The target is a calponin-homology (CH) domain-containing protein from Bilateria.

Target sequence: MLPRAWFLNILSFLFADERDRVQKKTFTKWVNKHLINAHRHVTDLYEDLRDGHNLISLLEVLSGETLPREKGRMRFHKLQNVQIALDFLRHRQVKLVNIRNDDIADGNPKLTLGLIWTIILHFQVSSSVSVGRGVVYGRYCNIVWLQPENPSYFESGHKTGH

Starting minibinder: MTRRERIEEIFLSAARALRRRGGPRARALAEQLEAYFYDALASGENLGLALTMFSAAFVSDDDDDDDDDDEEEELSDKFLELLDLL

Here is the predicted structure of the unmutated complex.
Amino acid sequence: MLPRAWFLNILSFLFADERDRVQKKTFTKWVNKHLINAHRHVTDLYEDLRDGHNLISLLEVLSGETLPREKGRMRFHKLQNVQIALDFLRHRQVKLVNIRNDDIADGNPKLTLGLIWTIILHFQVSSSVSVGRGVVYGRYCNIVWLQPENPSYFESGHKTGH
Amino acid sequence: MTRRERIEEIFLSAARALRRRGGPRARALAEQLEAYFYDALASGENLGLALTMFSAAFVSDDDDDDDDDDEEEELSDKFLELLDLL
């Protein structure tokens, strides 16, 4: 088994380049794989999630549930739709550290990628994460979007035991 | 092909794709993926670590090179294949 310091270096490496073209391309493919079932398509991941509609539809496909949404096109409605998606994830015990609805509505690349990665981990990987390195690995999955030396990053993984 | 063999092939393919892209970050990552592959072999499958290590393959040393699109596509497809095996 590799040393813990080596593993933390890999996690820091993941945070080093959130502009990575490959990561954006890969997450876009993953989102579209699921959105086809809702008859939706994302062309630009950072722009096409801003109004919250594609996020809501993605969560409906992944969960099998129906979520409310606002039909208006003003910023207030976009913020509400993104908030609906974030609140849904929080009700499912997904820890969303430092991701707010205005971050997504503004198309912030780092926080948009972080949100999608969190969704992937929750819906497709969460049981697998607990198999190998146990609690330590679950904490690092929650940390992937945060600086390793910030104590608040580790606090969110500590209490849940996941 | 067994599930373990598929995961191993994904790791080796990702390391090869990273080496073809070139650059110091890509080489360092390919070495780390290969080292992780040997650790996974010794300890059995560790799918959480496999996913974390494969996500590191998204780091690009040269982001304005059109010749890298085929290798970016290959890395993307291998990541999606790994997710489906989990």

All structures and binding effects described here are computed predictions, and none has been measured.

The first variant makes the mutation V59R in a binder loop, where valine rests against the target's F13. It is predicted to bind more weakly than the starting design, which remains the baseline. No reliable pose emerges, but a long, charged arginine is plausibly a poor substitute for a compact hydrophobic group beside an aromatic ring.

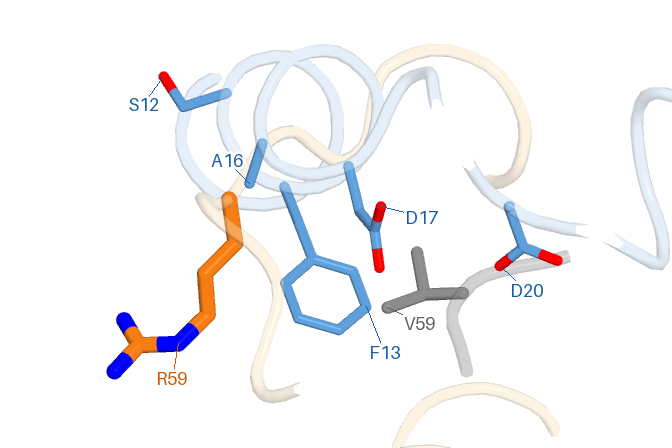
V59R laid onto the starting pose near target F13, D17 and D20, with the old side chain in gray, the new one in orange and target residues in blue. The close-ups each come from a single predicted structure, whose polar contacts are dashed; some don't hold up in repeat predictions, and the text doesn't count them.

S55F replaces a serine in the binder's third helix that lies against target L14 and W117. Predicted binding is about the same, so the baseline stands. The phenylalanine reaches target F15, Q23, F27 and W117, but the binder shifts, separating its L51 from W117 and loosening its E72's packing against target R21. The gains and losses may cancel.

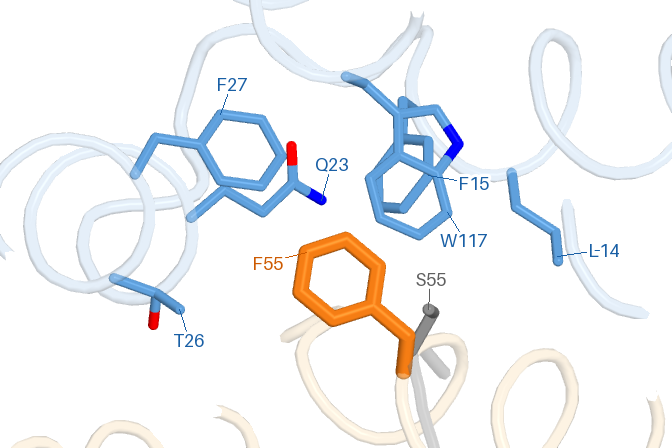
S55F with target L14, F15, Q23, F27 and W117.

Next come L80E, D84E and L86M, at the binder's C-terminal end. L80 sits against target T26, K29 and W30, D84 forms a salt bridge with K33 and a hydrogen bond with Q124, and L86's backbone hydrogen-bonds to S128. Together the mutations are predicted to diminish binding, and the pose becomes uncertain. Putting a charge where leucine covered a tryptophan is a likely cost, though the three effects cannot be separated.

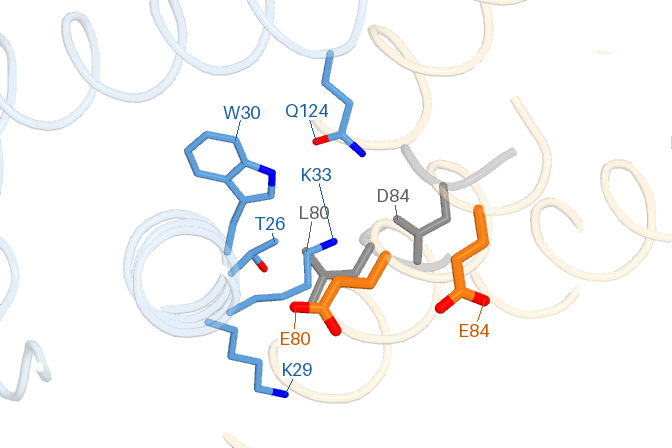
L80E and D84E laid onto the baseline pose, with target T26, K29, W30, K33 and Q124.

Another variant combines D39L, S76N and L80A. Binder D39 only grazes target M1, S76 nestles against and hydrogen-bonds to T26, and L80 covers T26, K29 and W30. The combination is predicted to bind more weakly, with no dependable pose. Both variants that remove L80 fare poorly, which hints that its hydrophobic bulk matters, but neither changes it alone.

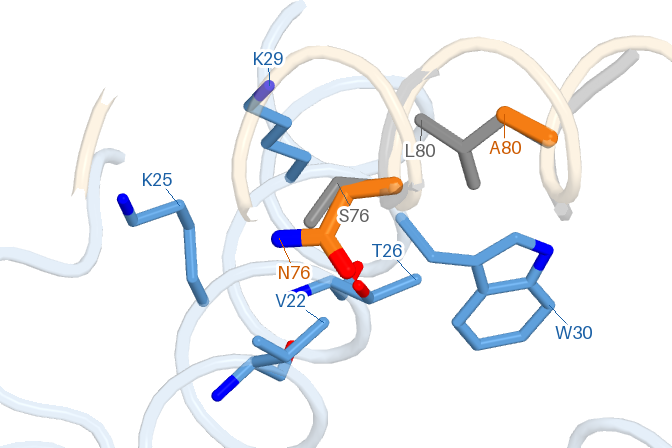
S76N and L80A laid onto the baseline pose, with target T26, K29 and W30.

V59D puts a negative charge in place of the binder valine that touches target F13. This mutation is predicted to diminish binding, and the model cannot place the binder with confidence. Since charges of both signs fare poorly here, losing the nonpolar side chain is the simplest explanation.

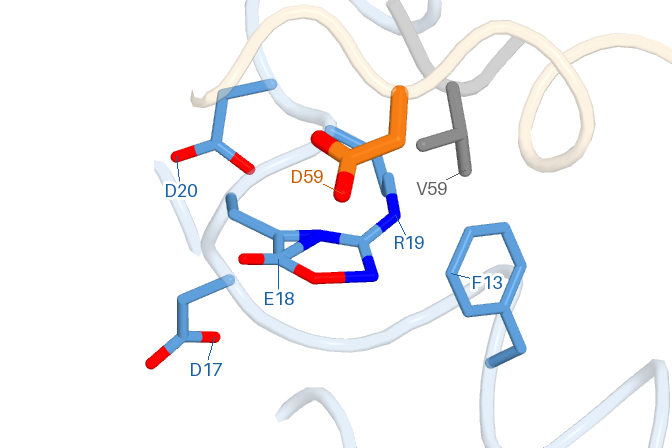
V59D with target F13, D17, R19 and D20.

In the binder's fourth helix, L75V shortens a leucine that just brushes target V22. The variant is predicted to bind more weakly and has no trustworthy pose. So faint a contact hardly explains this. Valine branches close to the backbone and suits helices less well than leucine, so the cost may lie within the binder.

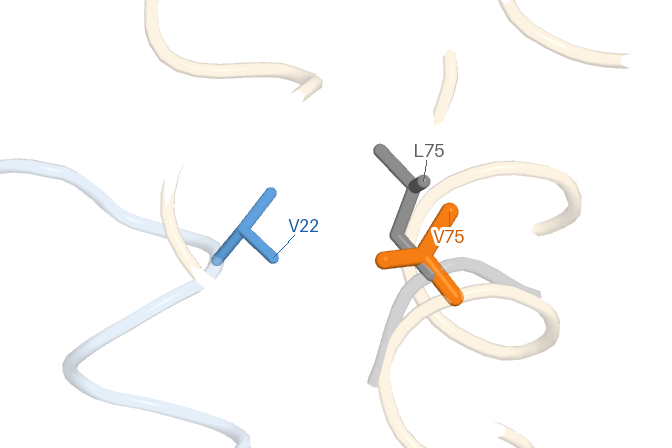
L75V with target V22.

A17I, N46S and D69E arrive together. Binder A17 and N46 have no consistent contact with the target, and D69 skims target R21. The trio is predicted to bind far more tightly and becomes the baseline. S46 now lightly touches target V125, while I17 and E69 make no lasting contact. As the pose shifts, binder A40 meets target W6, and binder E72 stops packing against R21. These small changes do not account for the gain, and no single mutation can take the credit.

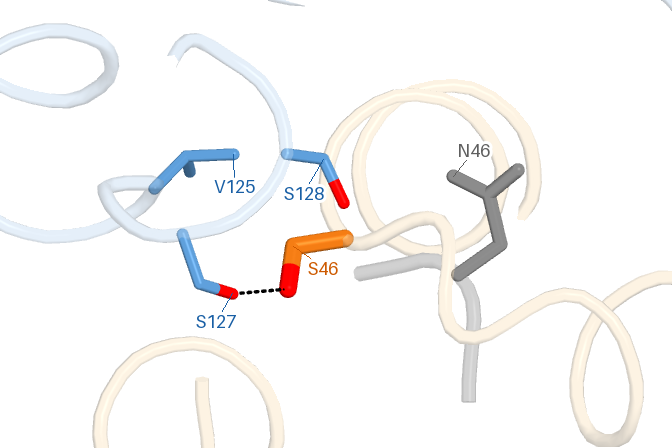
N46S with target V125, S127 and S128, the old binder laid onto the new pose.

F54S swaps out a third-helix phenylalanine that, in this baseline, sits among target L14, Q23, F27, W117 and W145. The prediction is weaker binding, so F54 stays. Serine makes no stable contact, and the binder adopts a different pose. The ring probably anchors it in a largely aromatic patch that a small polar group cannot fill.

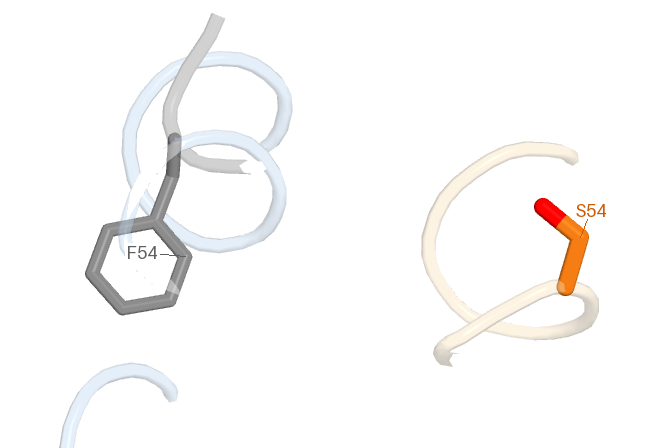
F54S, with the old binder laid onto the new pose and no target residue close enough to draw.

One helical turn along, F58L changes a binder residue that lies against target V22, Q23 and T26. It is predicted to boost binding and joins the baseline. Leucine keeps the same partners, and in the shifted pose binder S55 hydrogen-bonds to Q23 and rests on W117. The binder gives up salt bridges from D39 to target R4 and from D77 to target K29, along with A40's contact with W6. The smaller hydrophobic side chain may let the third helix settle more snugly against Q23.

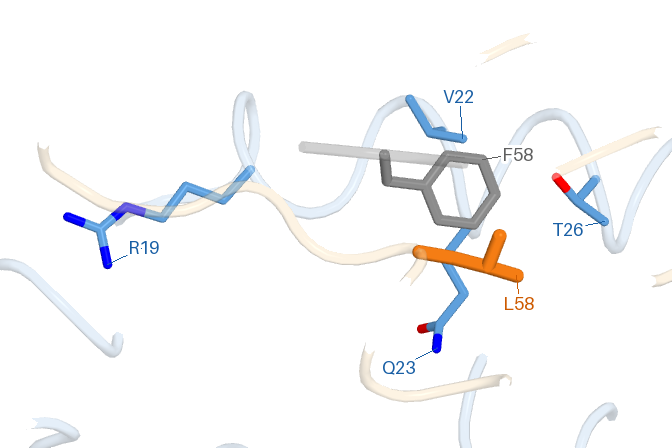
F58L with target R19, V22, Q23 and T26.

The next variant carries E45T, V59D and E72D. Binder E45 has no regular partner, V59 now leans on target R19, and E72 pairs with R21 while touching V22. This set is predicted to bind far more weakly and is dropped. In a different pose, T45 remains unengaged and D72 keeps the salt bridge, while D59 lands on target F13, close to the like-charged D17. That repulsion makes V59D a suspect, in line with its earlier result.

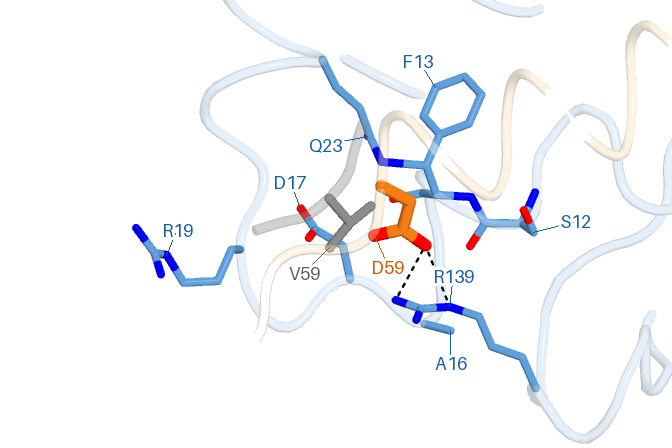
V59D with target F13, D17, R19 and Q23, the old binder laid onto the new pose.

D61K reverses the charge of a binder loop residue that has no settled contact with the target. Binding is predicted to be much weaker. K61 makes a backbone hydrogen bond to target R19, and the shifted binder gains contacts from M53 to target I10 and from D77 to K29. However, binder S55 loses its backbone hydrogen bond to Q23, and S60 loses its backbone-to-backbone bond with R19. A positive charge near the target's R19 and R21 may unsettle the loop.

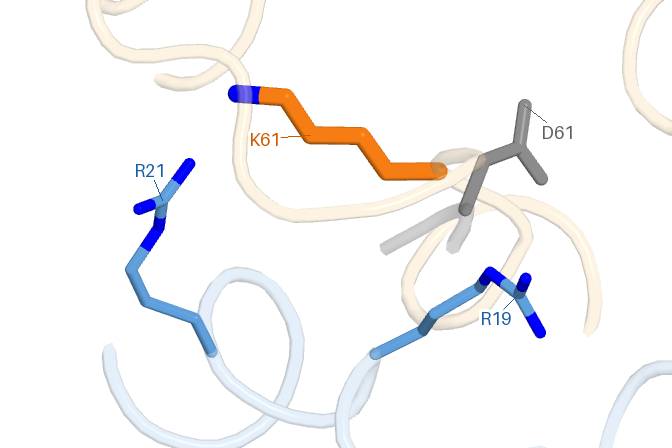
D61K with target R19 and R21, the old binder laid onto the new pose.

V59D now returns alone, replacing the valine that lies along target R19 in this baseline. It is predicted to diminish binding sharply, leaving no credible pose. Aspartate might seem a natural partner for arginine, but valine probably uses the nonpolar stretch of that side chain, which a carboxylate would match poorly.

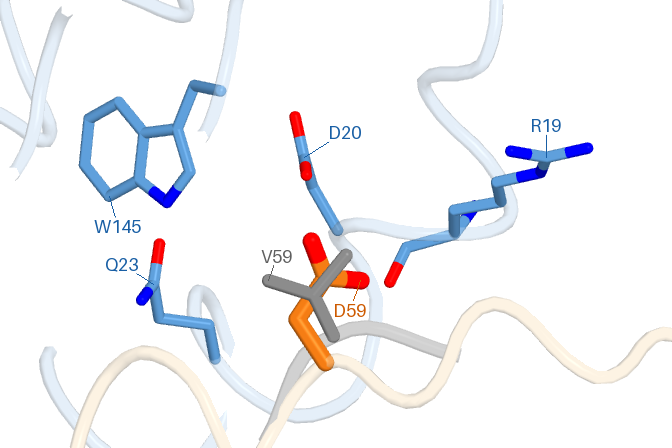
V59D laid onto the baseline pose, with target R19, D20, Q23 and W145.

S55F, A56E and E72D form the next combination. Binder S55 hydrogen-bonds to target Q23 and touches W117, A56 has no persistent contact, and E72 engages R21 and V22. The variant is predicted to bind far more weakly. F55 lies against target Q23, F27 and W117, E56 grazes N9, and D72 keeps its salt bridge. Although the shifted binder picks up some other contacts, its L58 leaves Q23 and T26, its S60 loses the backbone pairing with R19, and its own R21 approaches the target's R21. The bulky ring may be displacing the helix, but three simultaneous changes leave the cause open.

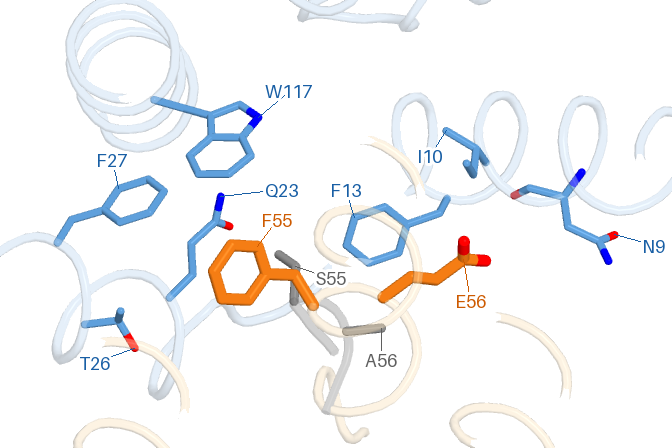
S55F and A56E with target N9, Q23, F27 and W117, the old binder laid onto the new pose.

S55F is then tried by itself, again replacing the serine that bonds to target Q23 and rests on W117. A large drop in binding is predicted. The ring reaches target L14, Q23, F27 and W117, but binder L58 parts from Q23, V59 and S60 lose contacts with R19, and binder R25 comes near that like-charged arginine. The same mutation was neutral in the starting design, where S55 had no hydrogen bonds to Q23. It probably costs more now because there is a better fit to disrupt.

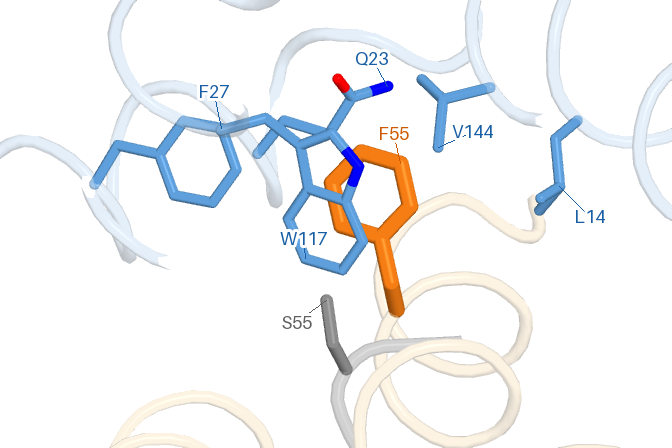
S55F with target L14, Q23, F27 and W117.

A56E also gets a turn alone, replacing a third-helix alanine that has no regular hold on the target. This variant is predicted to bind more tightly and becomes the baseline. With a shift in pose, the glutamate lies against target V144 and hydrogen-bonds to the backbone of W145. Its length likely lets it reach a surface that alanine cannot, a benefit that was hidden in the combination with S55F and E72D.

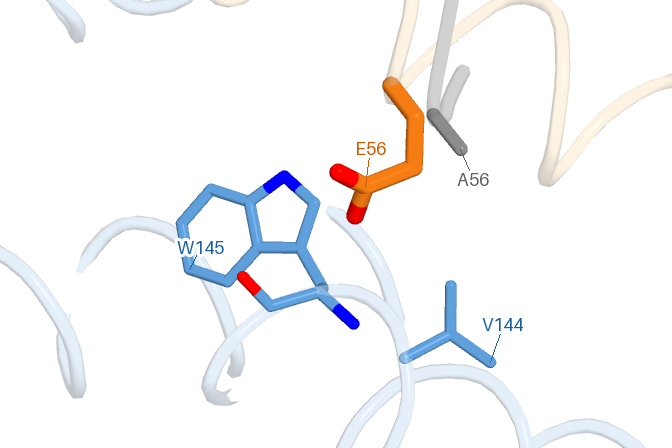
A56E with target V144 and W145.

E45P alters a binder loop glutamate that, in the current pose, forms a salt bridge with target R133. The mutation is predicted to diminish binding greatly, and E45 is kept. Proline touches target V129 instead, and the binder shifts. Losing the charge pair probably hurts, and proline's rigid backbone may also distort the loop.

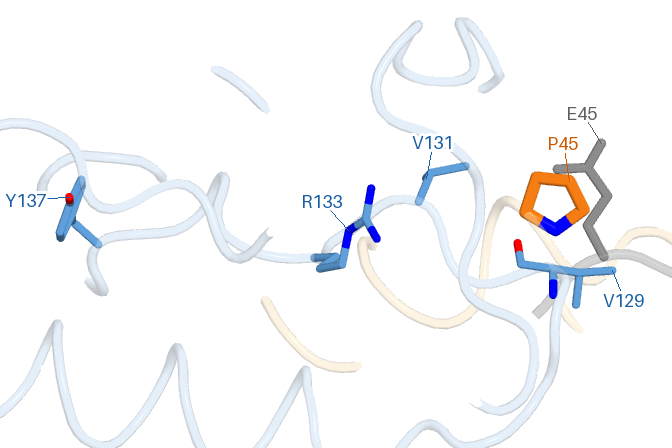
E45P with target V129, V131, R133 and Y137.

The best design carries A17I, N46S, A56E, F58L and D69E. It has a confidently modelled interface and is predicted to bind far more tightly than the start.

Final minibinder: MTRRERIEEIFLSAARILRRRGGPRARALAEQLEAYFYDALASGESLGLALTMFSEALVSDDDDDDDDEDEEEELSDKFLELLDLL

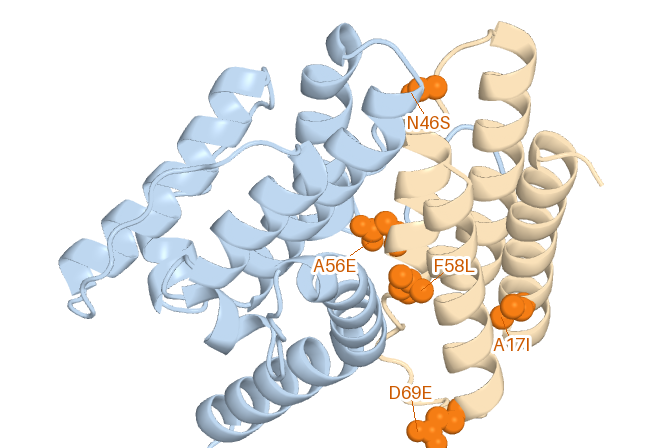
The whole final complex, with the target in pale blue, the binder in pale orange and side chains that differ from the start as orange spheres.

The predictions favor a binder that covers the target's aromatic surface with hydrophobic side chains. Binder L51 and F79 meet W117, F79 also reaches F27, and L80 and L83 cover W30. Position 54 does better with phenylalanine than serine, while leucine beats phenylalanine at 58, against target V22, Q23 and T26. Small polar side chains suit the tight spots, with binder S55 hydrogen-bonding to Q23 and S76 to T26. In the loop, a nonpolar V59 and the backbone of S60 hold target R19.

Around this core, the favored design offers acidic side chains. Binder E45 pairs with target R133, E72 with R21, E73 with K25 and K29, and D84 with K33, while E56 reaches the backbone of W145. Many of these contacts were never tested singly. The predictions argue against a charge at binder position 59, lysine at 61, proline at 45, valine at 75, and a bulky ring at 55 once the hydrogen bonds to Q23 are in place.